How does an antibody hold on to a patch of β-strands and loops where greasy side chains lie right beside charged ones? It has to cover the hydrophobic groups without leaving the polar ones stripped of water and short of partners. That was the problem posed by our target, a TrkA domain protein.

The target sequence was: MNIERTTLPGIGVRHTFTTGQGRRIGIVEYQVGDRRDIVHDDPDDPDRMVSLTLTRSEASALAALLGFPELVAVAA

The starting antibody Fv was: VH: EVQLVQSGAEVKKPGASVKVSCKASGYTFTSYSMHWVRQAPGQGLEWIGGIDPLMRKTIYRRKFQGRVTMTADTSTSTVYMELSSLRSEDTAVYYCARGDVTPLDYWGQGTLVTVSS VL: DVQVTQSPSSLSASVGDRVTITCRSSQSTEDSDGINSLSWYLHKPGKAPQLLIYEASNRASGVPDRFSGSGSGTDFTLTISSLQPEDFATYYCMQAMHNDLTFGQGTKVEIK

Folding the sequences together gives this model.
Amino acid sequence: MNIERTTLPGIGVRHTFTTGQGRRIGIVEYQVGDRRDIVHDDPDDPDRMVSLTLTRSEASALAALLGFPELVAVAA
Amino acid sequence: EVQLVQSGAEVKKPGASVKVSCKASGYTFTSYSMHWVRQAPGQGLEWIGGIDPLMRKTIYRRKFQGRVTMTADTSTSTVYMELSSLRSEDTAVYYCARGDVTPLDYWGQGTLVTVSS
Amino acid sequence: DVQVTQSPSSLSASVGDRVTITCRSSQSTEDSDGINSLSWYLHKPGKAPQLLIYEASNRASGVPDRFSGSGSGTDFTLTISSLQPEDFATYYCMQAMHNDLTFGQGTKVEIK
Repeated sequence: MNIERTTLPGIGVRHTFTTGQGRRIGIVEYQVGDRRDIVHDDPDDPDRMVSLTLTRSEASALAALLGFPELVAVAA
Repeated sequence: EVQLVQSGAEVKKPGASVKVSCKASGYTFTSYSMHWVRQAPGQGLEWIGGIDPLMRKTIYRRKFQGRVTMTADTSTSTVYMELSSLRSEDTAVYYCARGDVTPLDYWGQGTLVTVSS
Repeated sequence: DVQVTQSPSSLSASVGDRVTITCRSSQSTEDSDGINSLSWYLHKPGKAPQLLIYEASNRASGVPDRFSGSGSGTDFTLTISSLQPEDFATYYCMQAMHNDLTFGQGTKVEIK
């Protein structure tokens, strides 16, 4: 799996990869503050990208739930 | 070879809008951001804003917020900048420039926009 | 908004001179990794600007080694060790932090 890192001047860093099913997923970490964006393509419109804005703590919870769901209660 | 080719010069009246295009070639369009910078006669460089063509997310310099719209068309590898409610002080050469860690490393040829009554 | 100020606004110099231009940002250019998002450009009338230095001190591809950048945080310097005829131009620094790309007002380097 190839992860592409892109510097977005004035904004932050975007990491993107393509899933085994051909879907594009991007994560934007902003230079300042606690904002994290998840960006993915719209399955119904190939020219549209959909984004979800999270705080740092929400992004951490999501990452834990996806990778290690049994540990989330311990961290909270 | 990285190239950024902009649309031709425009002459507008105050209150009108202008839309400038910037067609990219020679690289993966969605892997880099695109920015717009202008220079008015006798003035320095002024950044207007930028767009991430993958996310279609924009940032605009505060003074242009509400007057500028940037869009991207990935099928043609083209970014557009539209500036509305034009004033004489908007007369300038407008550049597109590609962004990455080497920020604004390749620039378009520039588009002269003249706003006169 | 971030304010960026260059000094001097203009200077006159001869071929072979050492030229020093300073750049001050009202806010730090340093990100969480310690990288300073500060770059330098050369601009001649009728041409697009040319990137010289990025991340405060890294020369862009094809830029002669007589150009060097230094500094961190809010204070930066561009040095041209031995001015050449093609170096008479206007120079700009630019910060790329805080959701803002901000150019300095420019420094015009003229032939004496």

Every structure and binding change here was computed, and none was measured. Numbering runs sequentially along each chain, and I'll mark antibody residues as heavy or light.

At the outset, heavy Asp52 formed a salt bridge with target Arg14, which heavy Leu54 and Met55 also touched. Heavy Pro103 and light Ala96 and Leu101 gathered around target Pro9. Each step mutated the best design so far, the current lead.

## Step 1: heavy S33R

Honestly, the heavy S33R mutant looked like a large step backward in predicted binding. The small CDR-H1 serine had grazed target Leu8 and Pro9. With arginine, the antibody could not be placed reliably, perhaps because a long, charged side chain had no room there.

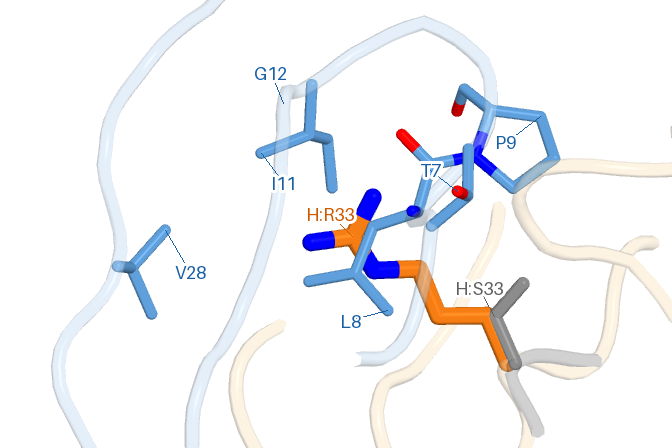
Heavy S33R is overlaid on the earlier pose, with the old side chain gray, the new one orange and target residues, including Leu8 and Pro9, blue. Only one of the repeated predictions is pictured each time, with dashes for its possible hydrogen bonds; a bond that most other predictions lack is treated as absent in the text.

## Step 2: heavy H35D + light L101T

Under heavy H35D + light L101T, the modelled interface became far weaker. The histidine had brushed target Pro9 and the leucine had rested against it, but the variant had no trustworthy pose. More polar surroundings may have suited the proline ring poorly, though neither mutation could be blamed alone.

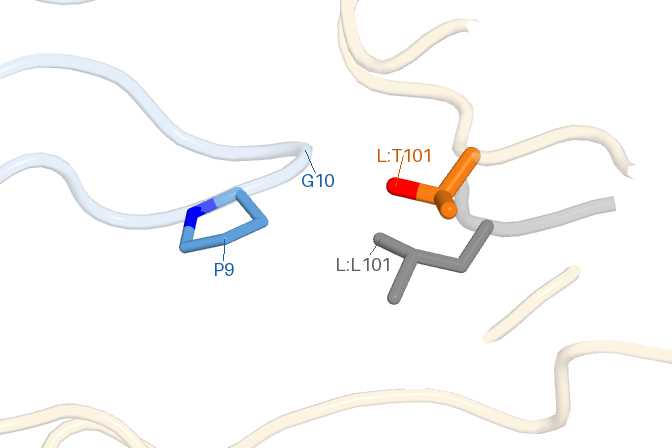
Light L101T is shown with target Pro9 and Gly10.

## Step 3: heavy S33I + light D100E

The predicted consequence of heavy S33I + light D100E was a large loss. Both original residues had made only glancing contact, and the new complex was too uncertain to interpret. Crowding at heavy 33 would fit the arginine result, but remained a guess.

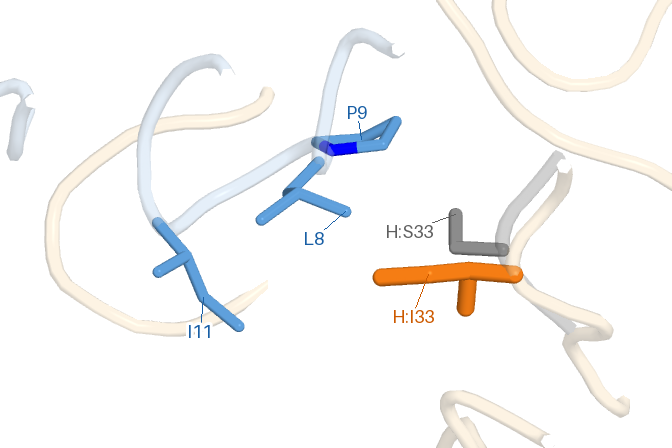
Heavy S33I appears beside target Leu8, Pro9 and Ile11.

## Step 4: light D100N

For the light D100N variant, computed binding grew stronger, and it became the current lead. This CDR-L3 residue stayed peripheral, skimming target Gly10 and now Gln31. However, light Asn99 gained a hydrogen bond to the backbone of target Val32, while heavy Lys57 and Ile59 met target Asp37 and Tyr30, respectively. The neutral amide may have helped indirectly, by letting its neighbours settle.

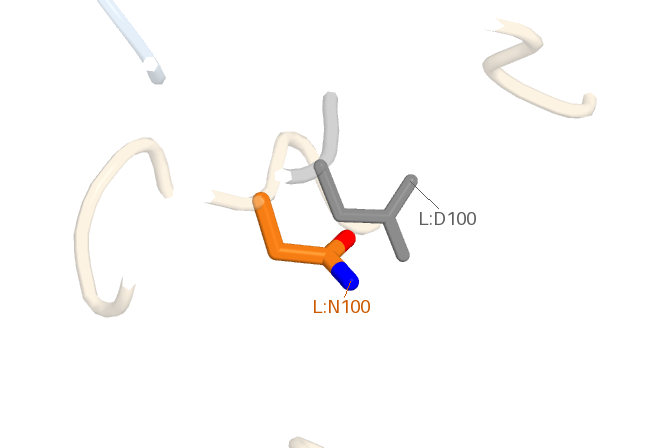
Light D100N is shown with no target residue near enough to draw.

## Step 5: heavy T30W + V101Q

For predicted binding, heavy T30W + V101Q was detrimental. Tryptophan kept the backbone hydrogen bond to target Arg14 and reached Arg24, but glutamine loosened the contact valine had made with target Thr7. Heavy Asp52 and Met55 also lost packing against target Arg14, so the new contacts apparently failed to repay the losses.

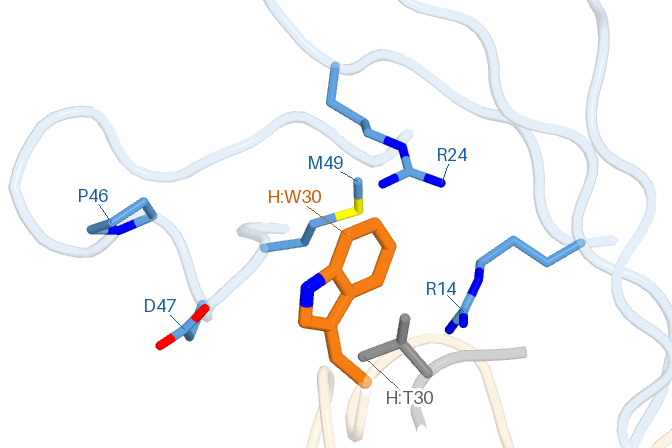
Heavy T30W is drawn with target residues including Arg14 and Arg24.

## Step 6: heavy M55F + light N100E

Heavy M55F + light N100E came in as a predicted improvement on the current lead, and both mutations were carried forward. Like methionine, phenylalanine lay against target Arg14, Gly26, Val39 and Met49, while trading Val28 for Thr16. The glutamate stayed at the fringe, and light His98 gained a backbone hydrogen bond to target Gln31. An aromatic ring plausibly suited that largely nonpolar patch, although this pair did not isolate it.

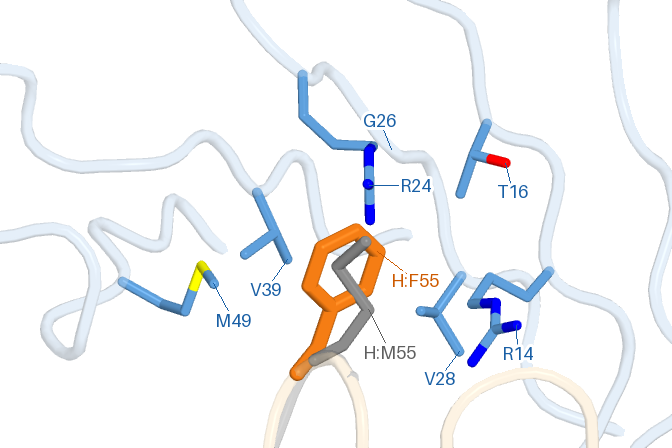
Heavy M55F is shown among target residues including Arg14, Thr16, Val39 and Met49.

## Step 7: light A96D + E100Q

The light A96D + E100Q mutant looked like an improvement in the predictions, and took over as the current lead. Aspartate preserved alanine's backbone hydrogen bonds to target Gly10 and Gln31 and leaned on Pro9, which light Leu101 released. Glutamine, like glutamate, hardly reached the target. In effect, a negative charge moved along the loop, and either mutation could have supplied the benefit.

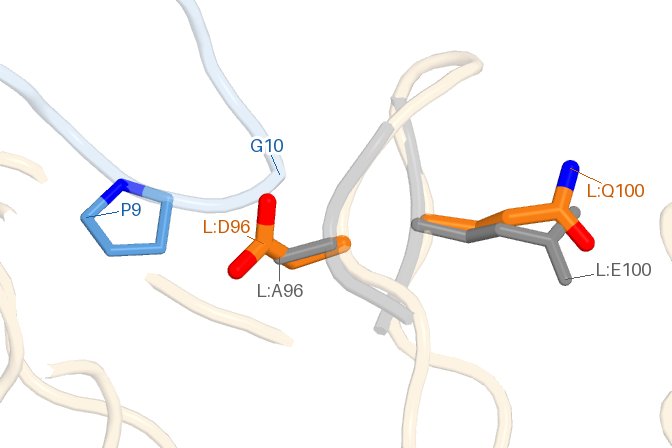
Light A96D + E100Q appears with target Pro9 and Gly10.

## Step 8: heavy F55N

Under heavy F55N, the interface was predicted to weaken. In the current lead, the ring spanned target Arg14, Thr16, Gly26, Val28, Val39 and Met49, whereas asparagine reached only Val39. This single mutation suggested that the patch needed a large hydrophobic cover, and phenylalanine stayed.

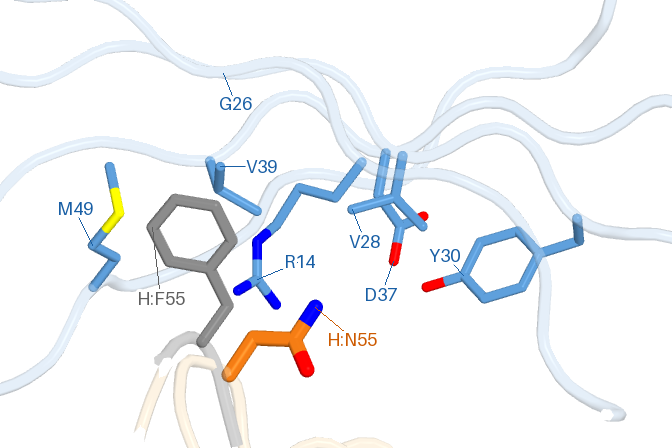
Heavy F55N is drawn with target residues including Val28, Val39 and Met49.

## Step 9: heavy D52G + light N99P

Heavy D52G + light N99P brought a large computed loss, with no dependable pose. Glycine removed the carboxylate that paired with target Arg14. Proline removed the amide that hydrogen-bonded to the backbone of target Gly10, Ile11 and Val32. Either loss might have been enough.

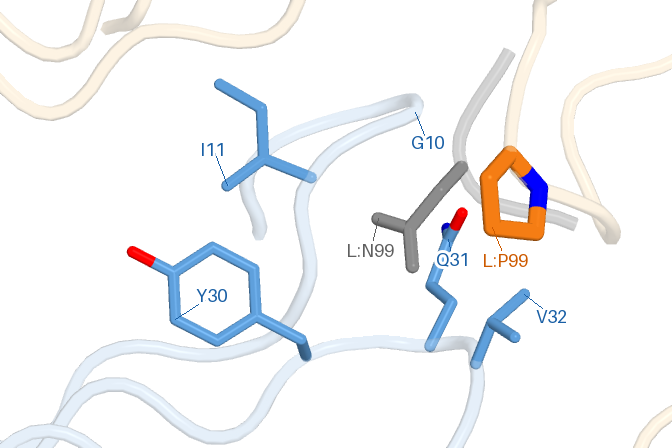
Light N99P is overlaid on the earlier pose near target Gly10, Ile11, Tyr30, Gln31 and Val32.

## Step 10: heavy I51P + L54Y

For the heavy I51P + L54Y variant, expected binding strength shrank sharply. Proline sat closer to target Ile11 than isoleucine had, and tyrosine exchanged leucine's contact with target Arg14 for Arg24 and Met49. Heavy His35 lost its hydrogen bond to the backbone of target Pro9. Proline may have strained CDR-H2, or tyrosine may have been too bulky.

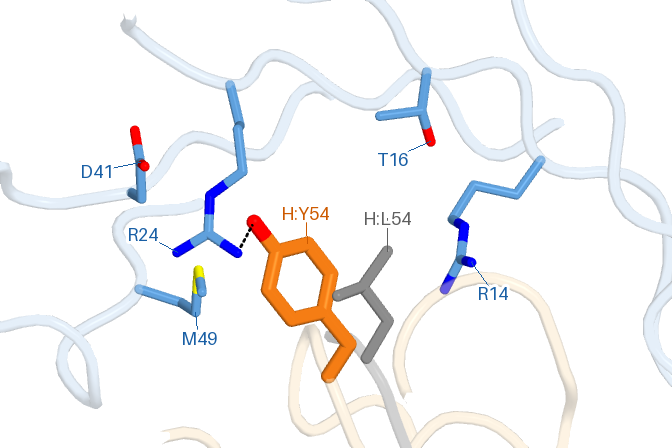
Heavy L54Y is shown with target residues including Arg14, Arg24 and Met49.

## Step 11: light H98E

For modelled binding, light H98E was about neutral, so the current lead kept histidine. Glutamate retained the backbone hydrogen bond to target Gln31 and added contact with Val32, while light Met97 slipped off target Gln31. A position that bonds through its backbone may care less about its side chain.

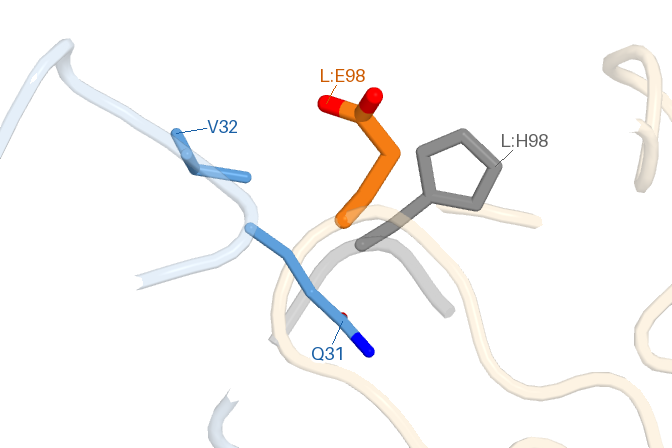
Light H98E appears beside target Gln31 and Val32.

## Step 12: heavy D52T

Heavy D52T registered as a large predicted regression from the current lead. Threonine still touched target Leu8 and added Ile11, but the salt bridge to Arg14 vanished, and heavy Phe55 lost contact with target Arg14 and Thr16. Nonpolar contact seemed a poor substitute for the charge pair.

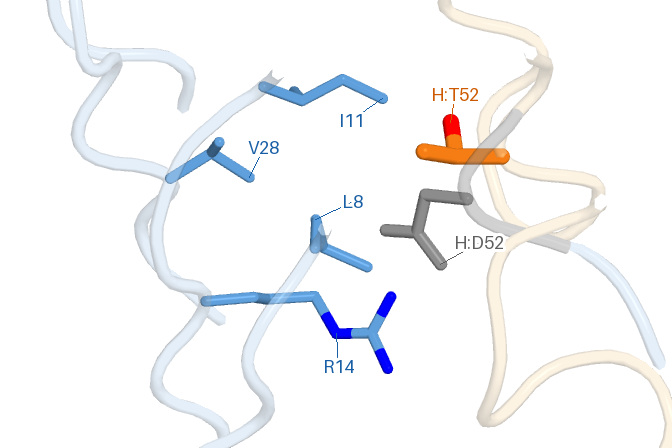
Heavy D52T is drawn with target Leu8, Ile11, Arg14 and Val28.

## Step 13: light Q100H

Honestly, the light Q100H mutant looked like a step backward in computed binding. Both side chains only skimmed target Gly10 and Gln31, so their own contacts did not explain it. The cost may have been indirect, since light His98 lost its hydrogen bond to target Gln31 and light Asn99 its packing there.

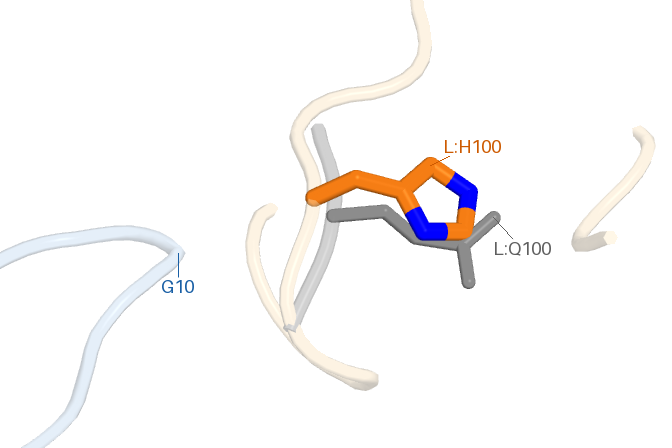
Light Q100H is shown near target Gly10.

## Step 14: heavy D52W

Under heavy D52W, the predicted interface became much weaker. Tryptophan lay against target Leu8, Val28 and Tyr30, but the salt bridge was gone and the pose shifted. Heavy Thr30, Leu54 and Phe55 all lost contacts with target Arg14, suggesting that the small aspartate had helped organize this region.

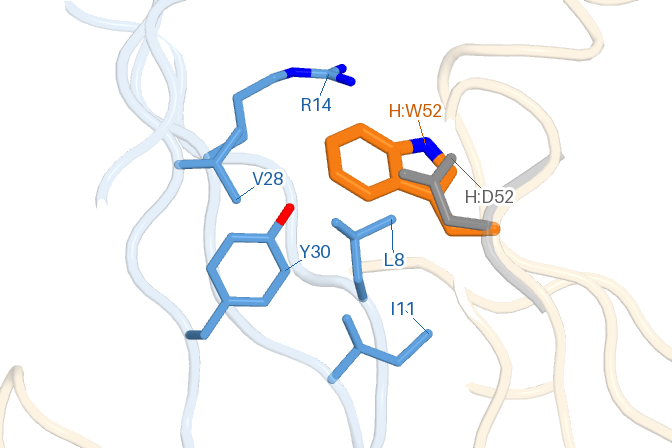
Heavy D52W is shown with the old binder laid onto the new pose, near target Leu8, Ile11, Arg14, Val28 and Tyr30.

## Step 15: heavy G99T + light D33E

The computed consequence of heavy G99T + light D33E was a large loss. Threonine pressed against target Pro9, which glycine had only grazed, while heavy Val101 and Pro103 came away from target Thr7 and Pro9. On the light chain, glutamate lost aspartate's faint contact with target Arg5. Added bulk may have displaced CDR-H3, though the two effects were not separated.

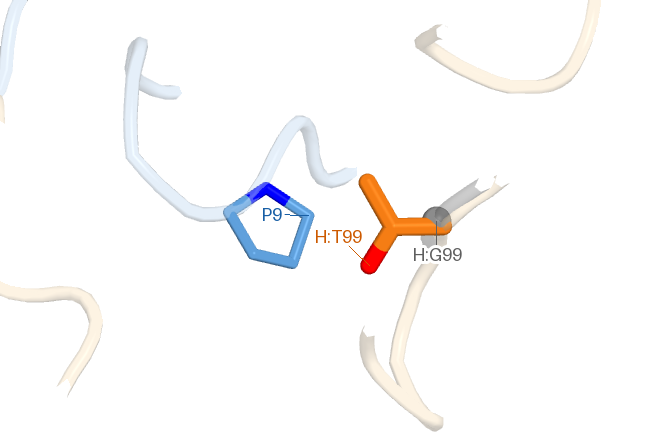
Heavy G99T appears beside target Pro9.

## The design and its target

The best design overall was the one from step 7, carrying heavy M55F and light A96D + D100Q relative to the start. It was predicted to bind far better than the starting antibody, with a confidently modelled interface.

Its sequence was: VH: EVQLVQSGAEVKKPGASVKVSCKASGYTFTSYSMHWVRQAPGQGLEWIGGIDPLFRKTIYRRKFQGRVTMTADTSTSTVYMELSSLRSEDTAVYYCARGDVTPLDYWGQGTLVTVSS VL: DVQVTQSPSSLSASVGDRVTITCRSSQSTEDSDGINSLSWYLHKPGKAPQLLIYEASNRASGVPDRFSGSGSGTDFTLTISSLQPEDFATYYCMQDMHNQLTFGQGTKVEIK

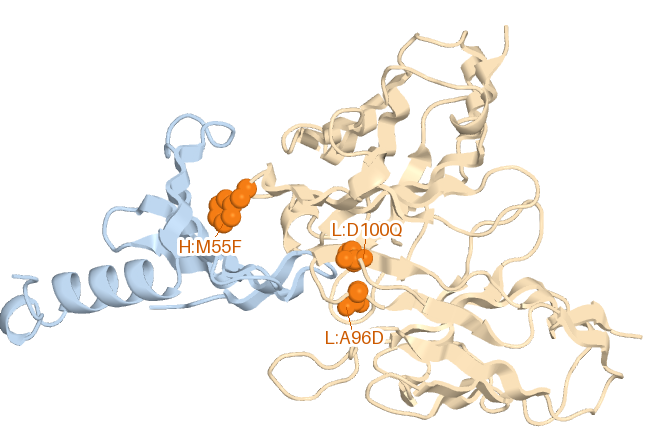
The whole final complex shows the target in pale blue, the binder in pale orange and the side chains that differ from the start as orange spheres.

So what did this target want? On the heavy chain, the predictions favored aspartate at 52 to pair with target Arg14, and a large hydrophobic residue at 55 to cover the patch around target Val39 and Met49. On the light chain, they favored a CDR-L3 rich in hydrogen bonds, with Asn99 reaching the target's backbone and positions 96 and 98 bonding through their own. At light 100, a neutral amide did best in the direct comparisons, despite scarcely touching the target.

The predictions disfavored trading the salt bridge for packing, or putting a small polar residue at heavy 55. With less certainty, since most of these mutations came in pairs, they also argued against bulk at heavy 33 and 99, proline at heavy 51 or light 99, and more polar replacements for heavy His35 and light Leu101 beside target Pro9.